The target is a tail fiber assembly protein from Enterobacteriaceae. Its binding site is largely helical, with tyrosines and aliphatic side chains set among lysines and other polar residues, and it extends into a hydrophobic loop near the C-terminus.

The target sequence is: MKCALIKNNQVMNIIEIDEGGINEFTGGQLILIPEDEVVDIGFSVDGDAFIPPPIPELTDDEIKQLNESKRKEKVAIAANYISKNSLDSKLMLGMLSDEDKRKHAQIITYIDDLNSMNWVPFQM

The starting design, a 68-residue minibinder with two helices, is: QPNSLADLLMIDSLNEFKIQILEQMDYIMRQARKAGRPGGALTKEEREQYRMAKRILRQVKEQIKILQ

Every structure and every change in binding described here comes from a computer model's assessment of predicted interfaces, and none is measured. Each round makes substitutions in the incumbent, the best binder so far.

Round 1 makes A6F in the binder's first helix, and in this variant the predicted hold on the target is far weaker. The original alanine only grazes target Y81. Phenylalanine might seem a natural partner for that ring, but the variant cannot be placed reliably on the target, perhaps because the rigid side chain does not fit.

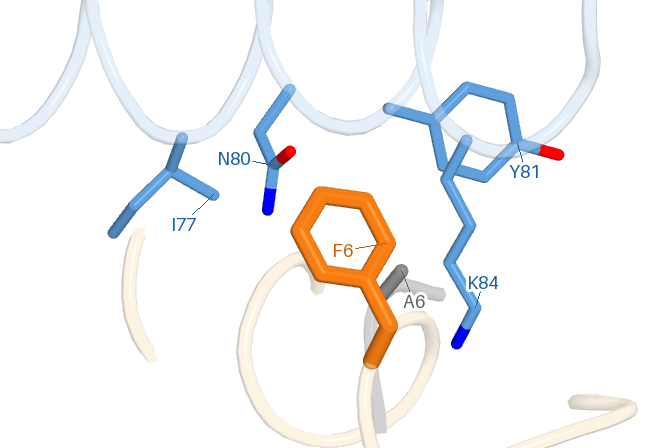
A6F is shown beside target I77, N80, Y81 and K84, with the old side chain in gray, the new one in orange and target residues in blue. Dashes in these pictures mark polar contacts in a single prediction; the description keeps to bonds found in a majority of the models.

What D7N+E16L+R55Y does to modelled binding in round 2 is weaken it greatly. In the incumbent, binder D7 hydrogen-bonds to target Y81, binder E16 forms a salt bridge with target K74, and R55, in the binder's second helix, has no lasting partner. The variant has no dependable pose. Losing the carboxylates is a plausible cause, though the substitutions cannot be judged separately.

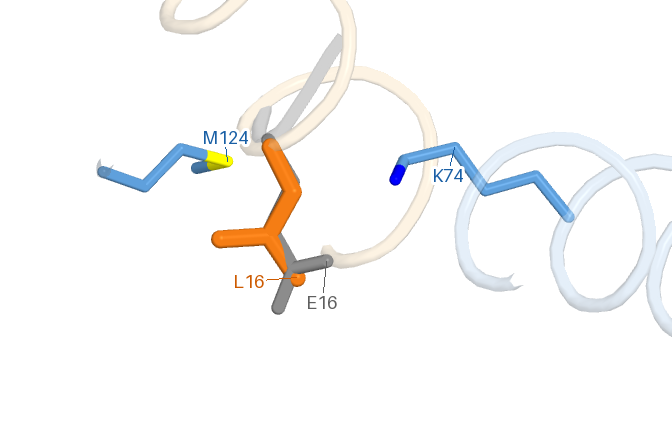
E16L is shown with target K74 and M124.

Next to the incumbent, the A6L variant of round 3 is predicted to bind better, and it is carried forward. Where alanine hardly reached target Y81, leucine packs against both Y81 and K84. Set beside the phenylalanine result, this suggests that extra nonpolar bulk helps here when its shape can adapt to the tyrosine ring and the lysine's hydrocarbon stem.

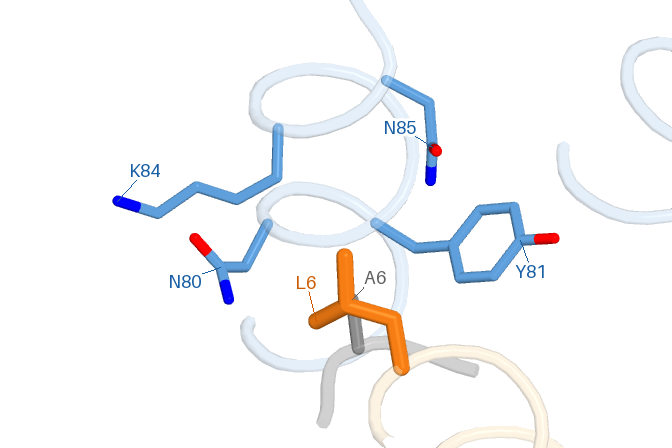
A6L is shown with target N80, Y81, K84 and N85.

In the L14F+F17Y+Y27T variant of round 4, the binder's computed hold is much weaker. Along the incumbent's first helix, L14 rests on target Y110, F17 nestles among target K74, Y110, D113, L114, M117 and W119, and Y27 meets target V120. No trustworthy complex emerges for the variant. Disturbed packing seems likely, but no single substitution can be blamed.

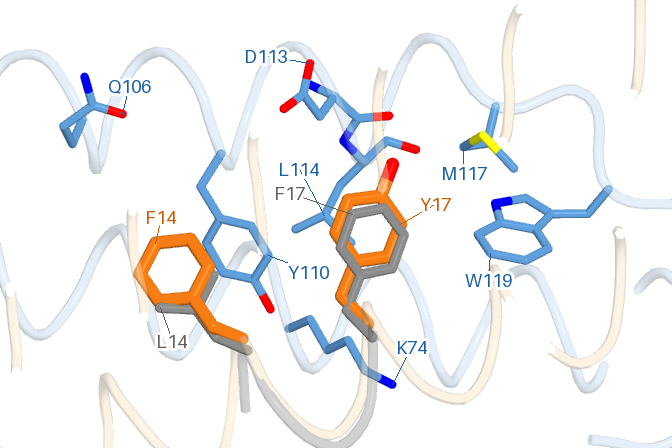
F17Y and L14F are shown with target residues including K74, Y110, L114 and W119.

Round 5 brings M10R+Q24M+L67Q, whose predicted effect is to weaken binding sharply. Binder M10 lies in a nonpolar patch formed by target I77, A78, Y81, I107 and Y110. Binder Q24 touches target M117 and hydrogen-bonds to the N118 backbone, while binder L67 leans on target K103. The variant's placement is uncertain. Burying arginine's charge in that patch would probably be costly, although the other substitutions may contribute.

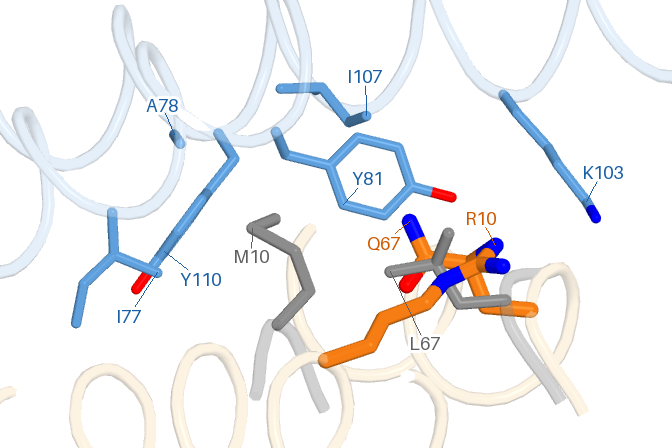
M10R and L67Q are shown with target I77, A78, Y81, K103, I107 and Y110.

Compared with the incumbent, the S13D variant of round 6 binds better in the model, so S13D joins A6L. The binder's serine packed on target I77 and hydrogen-bonded to Y110, whereas aspartate forms a salt bridge with target K74. The pose shifts as well. Binder E16 gains a salt bridge to target K70 and contact with M124, and binder F17 reaches target R71. In exchange, binder L6 leaves target Y81 and K84, and binder D7 loses its hydrogen bond to Y81. Pairing acids with the target's lysines appears to outweigh those losses.

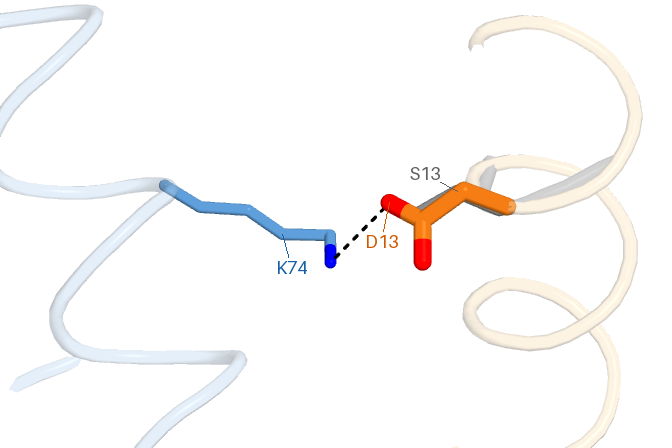
S13D is shown with target K74.

With A53S, in round 7, the binder's expected hold is far weaker. The alanine, in the second helix, packs against target M117, and the serine variant finds no convincing pose. In this incumbent's arrangement, at least, a hydroxyl may be unwelcome beside the methionine.

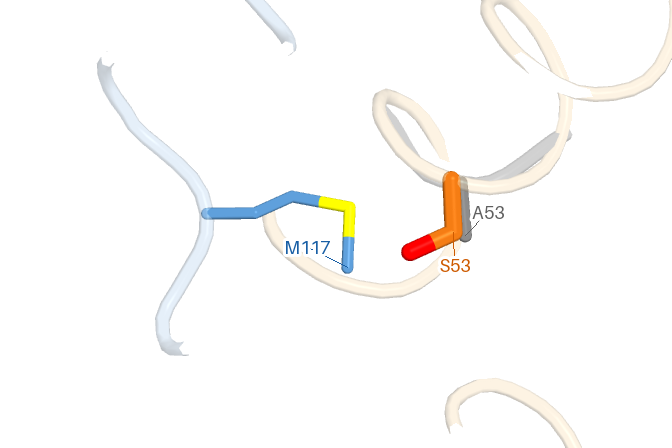
A53S is shown with target M117.

What Q63A does to predicted binding in round 8 is leave it about as it is, and the incumbent stays. The glutamine, late in the binder's second helix, has no stable contact, and alanine just brushes target Q106 in a different pose. Neither side chain seems to contribute much in this setting.

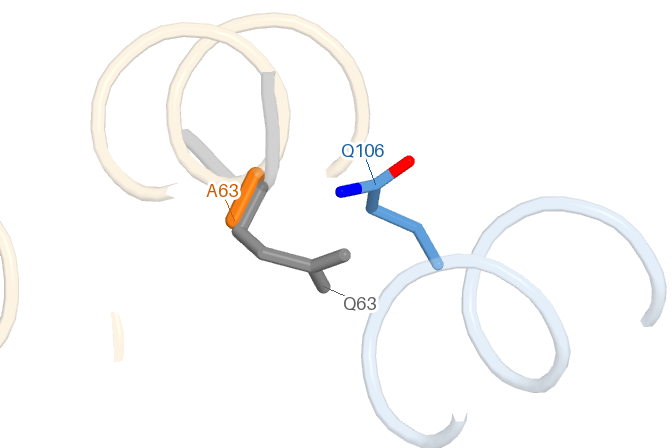
Q63A is shown with target Q106.

Next to the incumbent, the I56L variant of round 9 is computed to bind far worse. From the second helix, binder I56 packs against target Y110, D113, L114, M117 and W119, and with leucine the complex is no longer well defined. The two side chains are isomers, so the position of the branch probably matters in this closely surrounded spot.

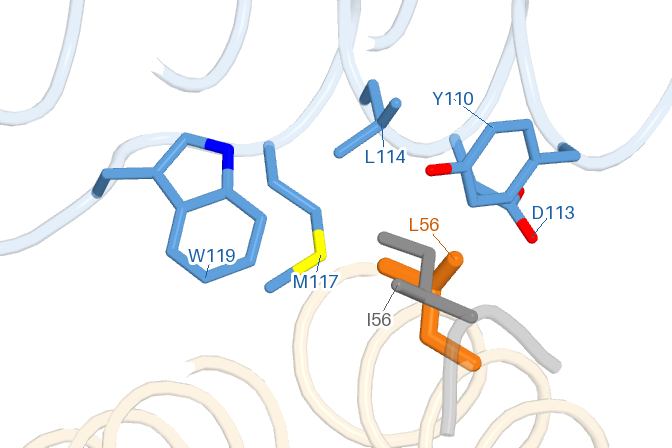
I56L is shown with target Y110, D113, L114, M117 and W119.

In the M52Y variant of round 10, the modelled hold on the target is much weaker. Binder M52, a helical turn from I56, lies against target D113, S116 and M117. The variant cannot be positioned with confidence, possibly because a stiff ring cannot follow the surface as flexible methionine does.

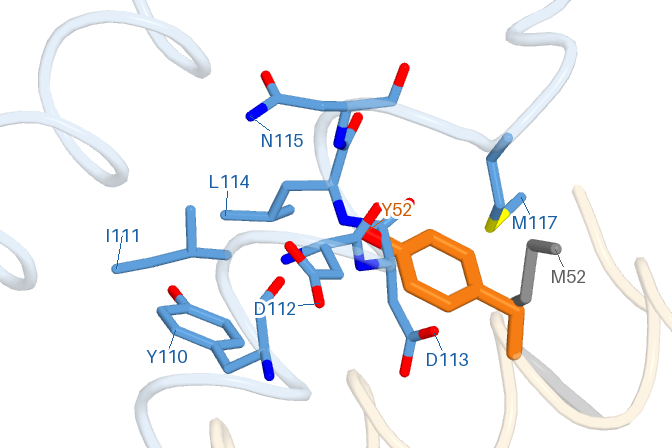
M52Y is shown with target Y110 through N115, and M117.

The predicted effect of I21M, in round 11, is to weaken binding greatly. The isoleucine, in the binder's first helix, scarcely meets target W119, while methionine packs on both M117 and W119. Elsewhere, binder P2 gains target Y81, and binder L5 and L6 gain target Y110. However, binder D13 loses its salt bridge to target K74, and binder F17 parts from target R71 and L114. The new contacts may come at the expense of more valuable ones.

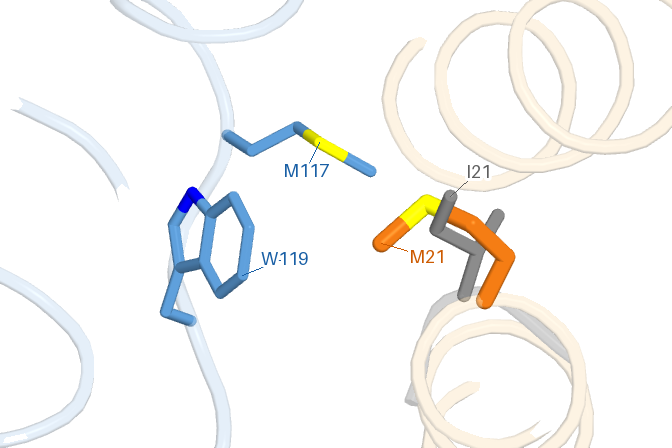
I21M is shown with target M117 and W119.

Against the incumbent, the R30K+Q49L+I56L variant of round 12 is expected to bind far worse. Binder R30 only skims target F122, but binder Q49 hydrogen-bonds to the target backbone at S116 and N118, which a leucine side chain cannot do. No reliable pose is found. Since I56L was damaging alone, the result says little about its companions.

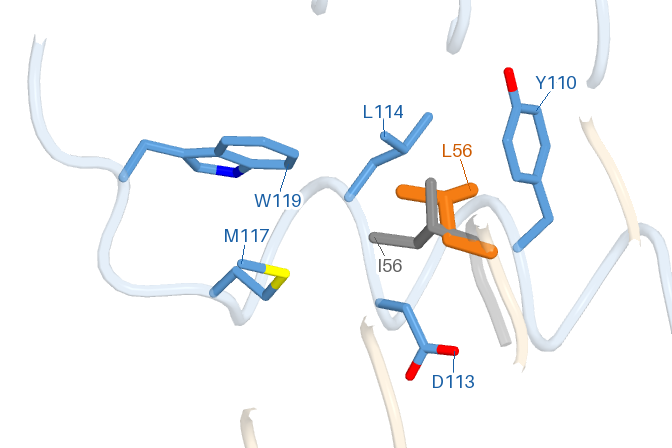
The I56L substitution of this variant is shown with target Y110, D113, L114, M117 and W119.

With Q20F, in round 13, the binder's predicted hold is far weaker. The first-helix glutamine packs on target M124, whereas phenylalanine meets target K70 and the pose shifts. Binder L6 and D7 recover their contacts around target Y81, but binder E16, F17 and E23 lose target M124, R71 and F122, respectively. A looser fit against the target's terminal loop may explain the decline.

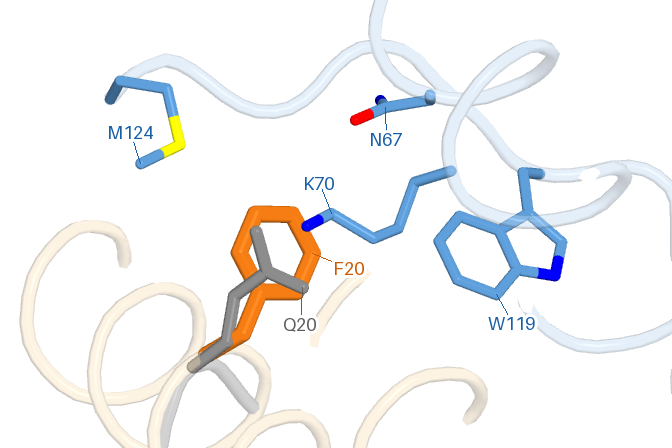
Q20F is shown with target N67, K70, W119 and M124.

What F17D+E23Y+I56R does to computed binding in round 14 is weaken it severely. Binder F17 and I56 both pack on target L114 and W119, and binder E23 rests on target F122. The variant has no credible placement. Putting charges against that shared hydrophobic surface is a likely cause, though the individual effects are unresolved.

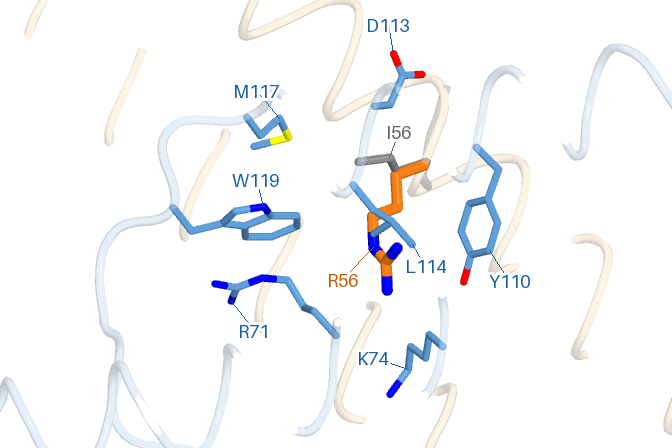
I56R is shown with target residues including Y110, D113, L114, M117 and W119.

Next to the incumbent, the I21L variant of round 15 is predicted to bind far worse. Leucine packs on target W119 more fully than isoleucine does, but binder I56 loses target M117 and W119, and binder F17 loses target R71. As with methionine here, a local gain seems to unsettle the packing nearby.

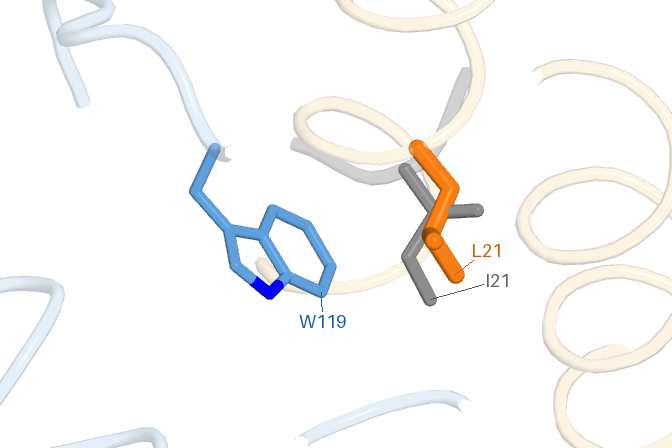
I21L is shown with target W119.

In the D13S+A53S+Q63A variant of round 16, the binder's modelled hold is stronger, and this design becomes the incumbent. The restored S13 trades the salt bridge with target K74 for packing on I77 and hydrogen bonds to Y110. Binder S53 only grazes target M117, where alanine packed, and binder A63 settles on target Q106, where glutamine had no steady partner. As the pose shifts, binder L6 regains target Y81 and K84, and binder D7 its hydrogen bond to Y81. Meanwhile binder E16 gives up target K70 and M124, and binder F17 leaves target R71.

Taken singly, A53S was very harmful and Q63A neutral, while D13S undoes an earlier gain. The substitutions therefore appear to depend on one another, perhaps through the pose, and the credit belongs to the set.

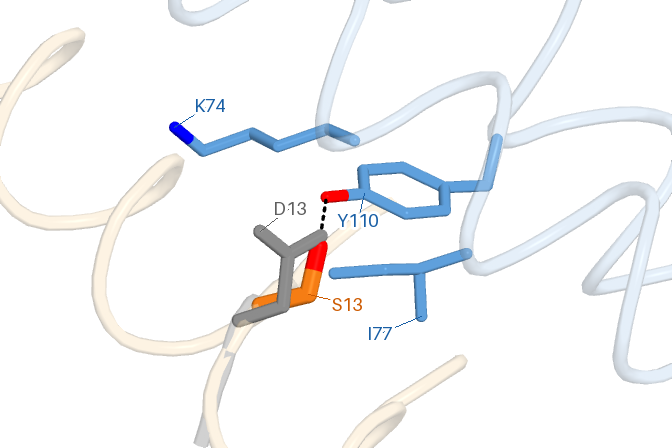
D13S is shown with target K74, I77 and Y110.

The computed effect of M10N, in round 17, is to weaken binding greatly. The binder's methionine spans target I77, A78, Y81, I107 and Y110, and the asparagine variant yields no dependable complex. A short polar amide probably neither fills this patch nor suits its nonpolar character.

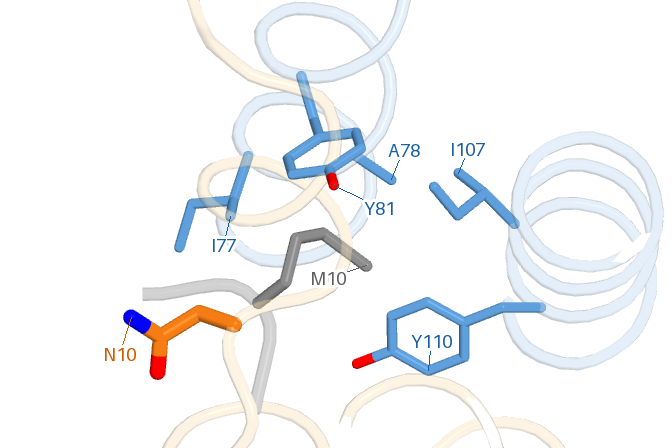
M10N is shown with target I77, A78, Y81, I107 and Y110.

Compared with the incumbent, the F17Y variant of round 18 is predicted to bind far worse. Tyrosine keeps phenylalanine's contacts with target K74, Y110, L114 and W119 and adds a hydrogen bond to W119, but loses D113 and M117. Binder L67 gains target Y81, while binder S13 loses its backbone hydrogen bond with target Y110, and binder I21 and M52 lose target M117 and N118, respectively. Making room for the hydroxyl appears to cost more than its hydrogen bond returns.

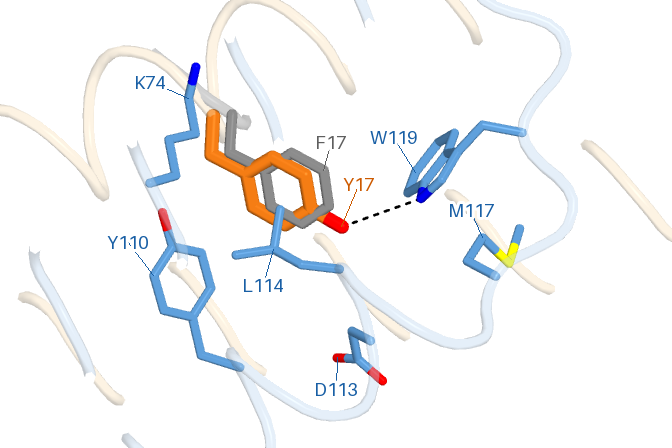
F17Y is shown with target K74, Y110, D113, L114, M117 and W119.

The best design overall is that of round 16, which differs from the start by A6L+A53S+Q63A. Its interface is modelled with confidence, and it is predicted to bind far better than the starting design.

Its sequence is: QPNSLLDLLMIDSLNEFKIQILEQMDYIMRQARKAGRPGGALTKEEREQYRMSKRILRQVKEAIKILQ

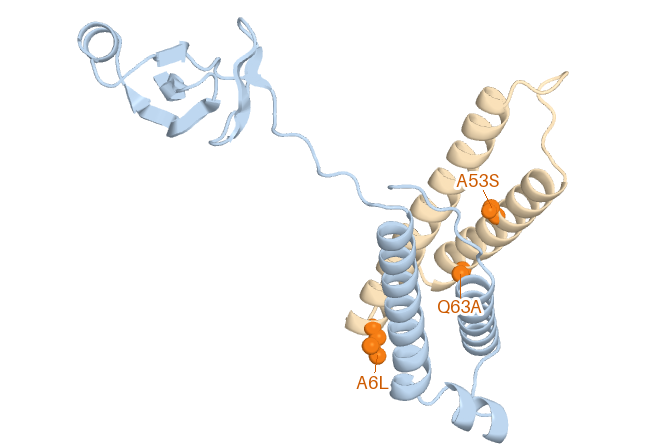
The final complex is shown with the target in pale blue, the binder in pale orange and the side chains that differ from the start as orange spheres.

For this target, the predictions favor a closely fitted hydrophobic center: methionine at binder position 10 for the patch around target Y81 and Y110, and phenylalanine at 17, methionine at 52 and isoleucine at 56 for the surface around target M117. They also prefer leucine at binder position 6, against target Y81 and K84, and isoleucine at binder position 21.

Around that center, the favored design keeps polar partners. Binder D7 and S13 hydrogen-bond to the target's tyrosines, binder E16 and Q20 engage target K74, and binder Q24 and Q49 reach the backbone of the target's loop, though most of these are not tested alone. Aspartate also serves at binder position 13 in a shifted pose, and S53 and A63 are favored only as a set with S13. The predictions argue against polar or charged groups in the hydrophobic center, aromatic rings at binder positions 6, 20 and 52, and even conservative replacements at 17, 21 and 56.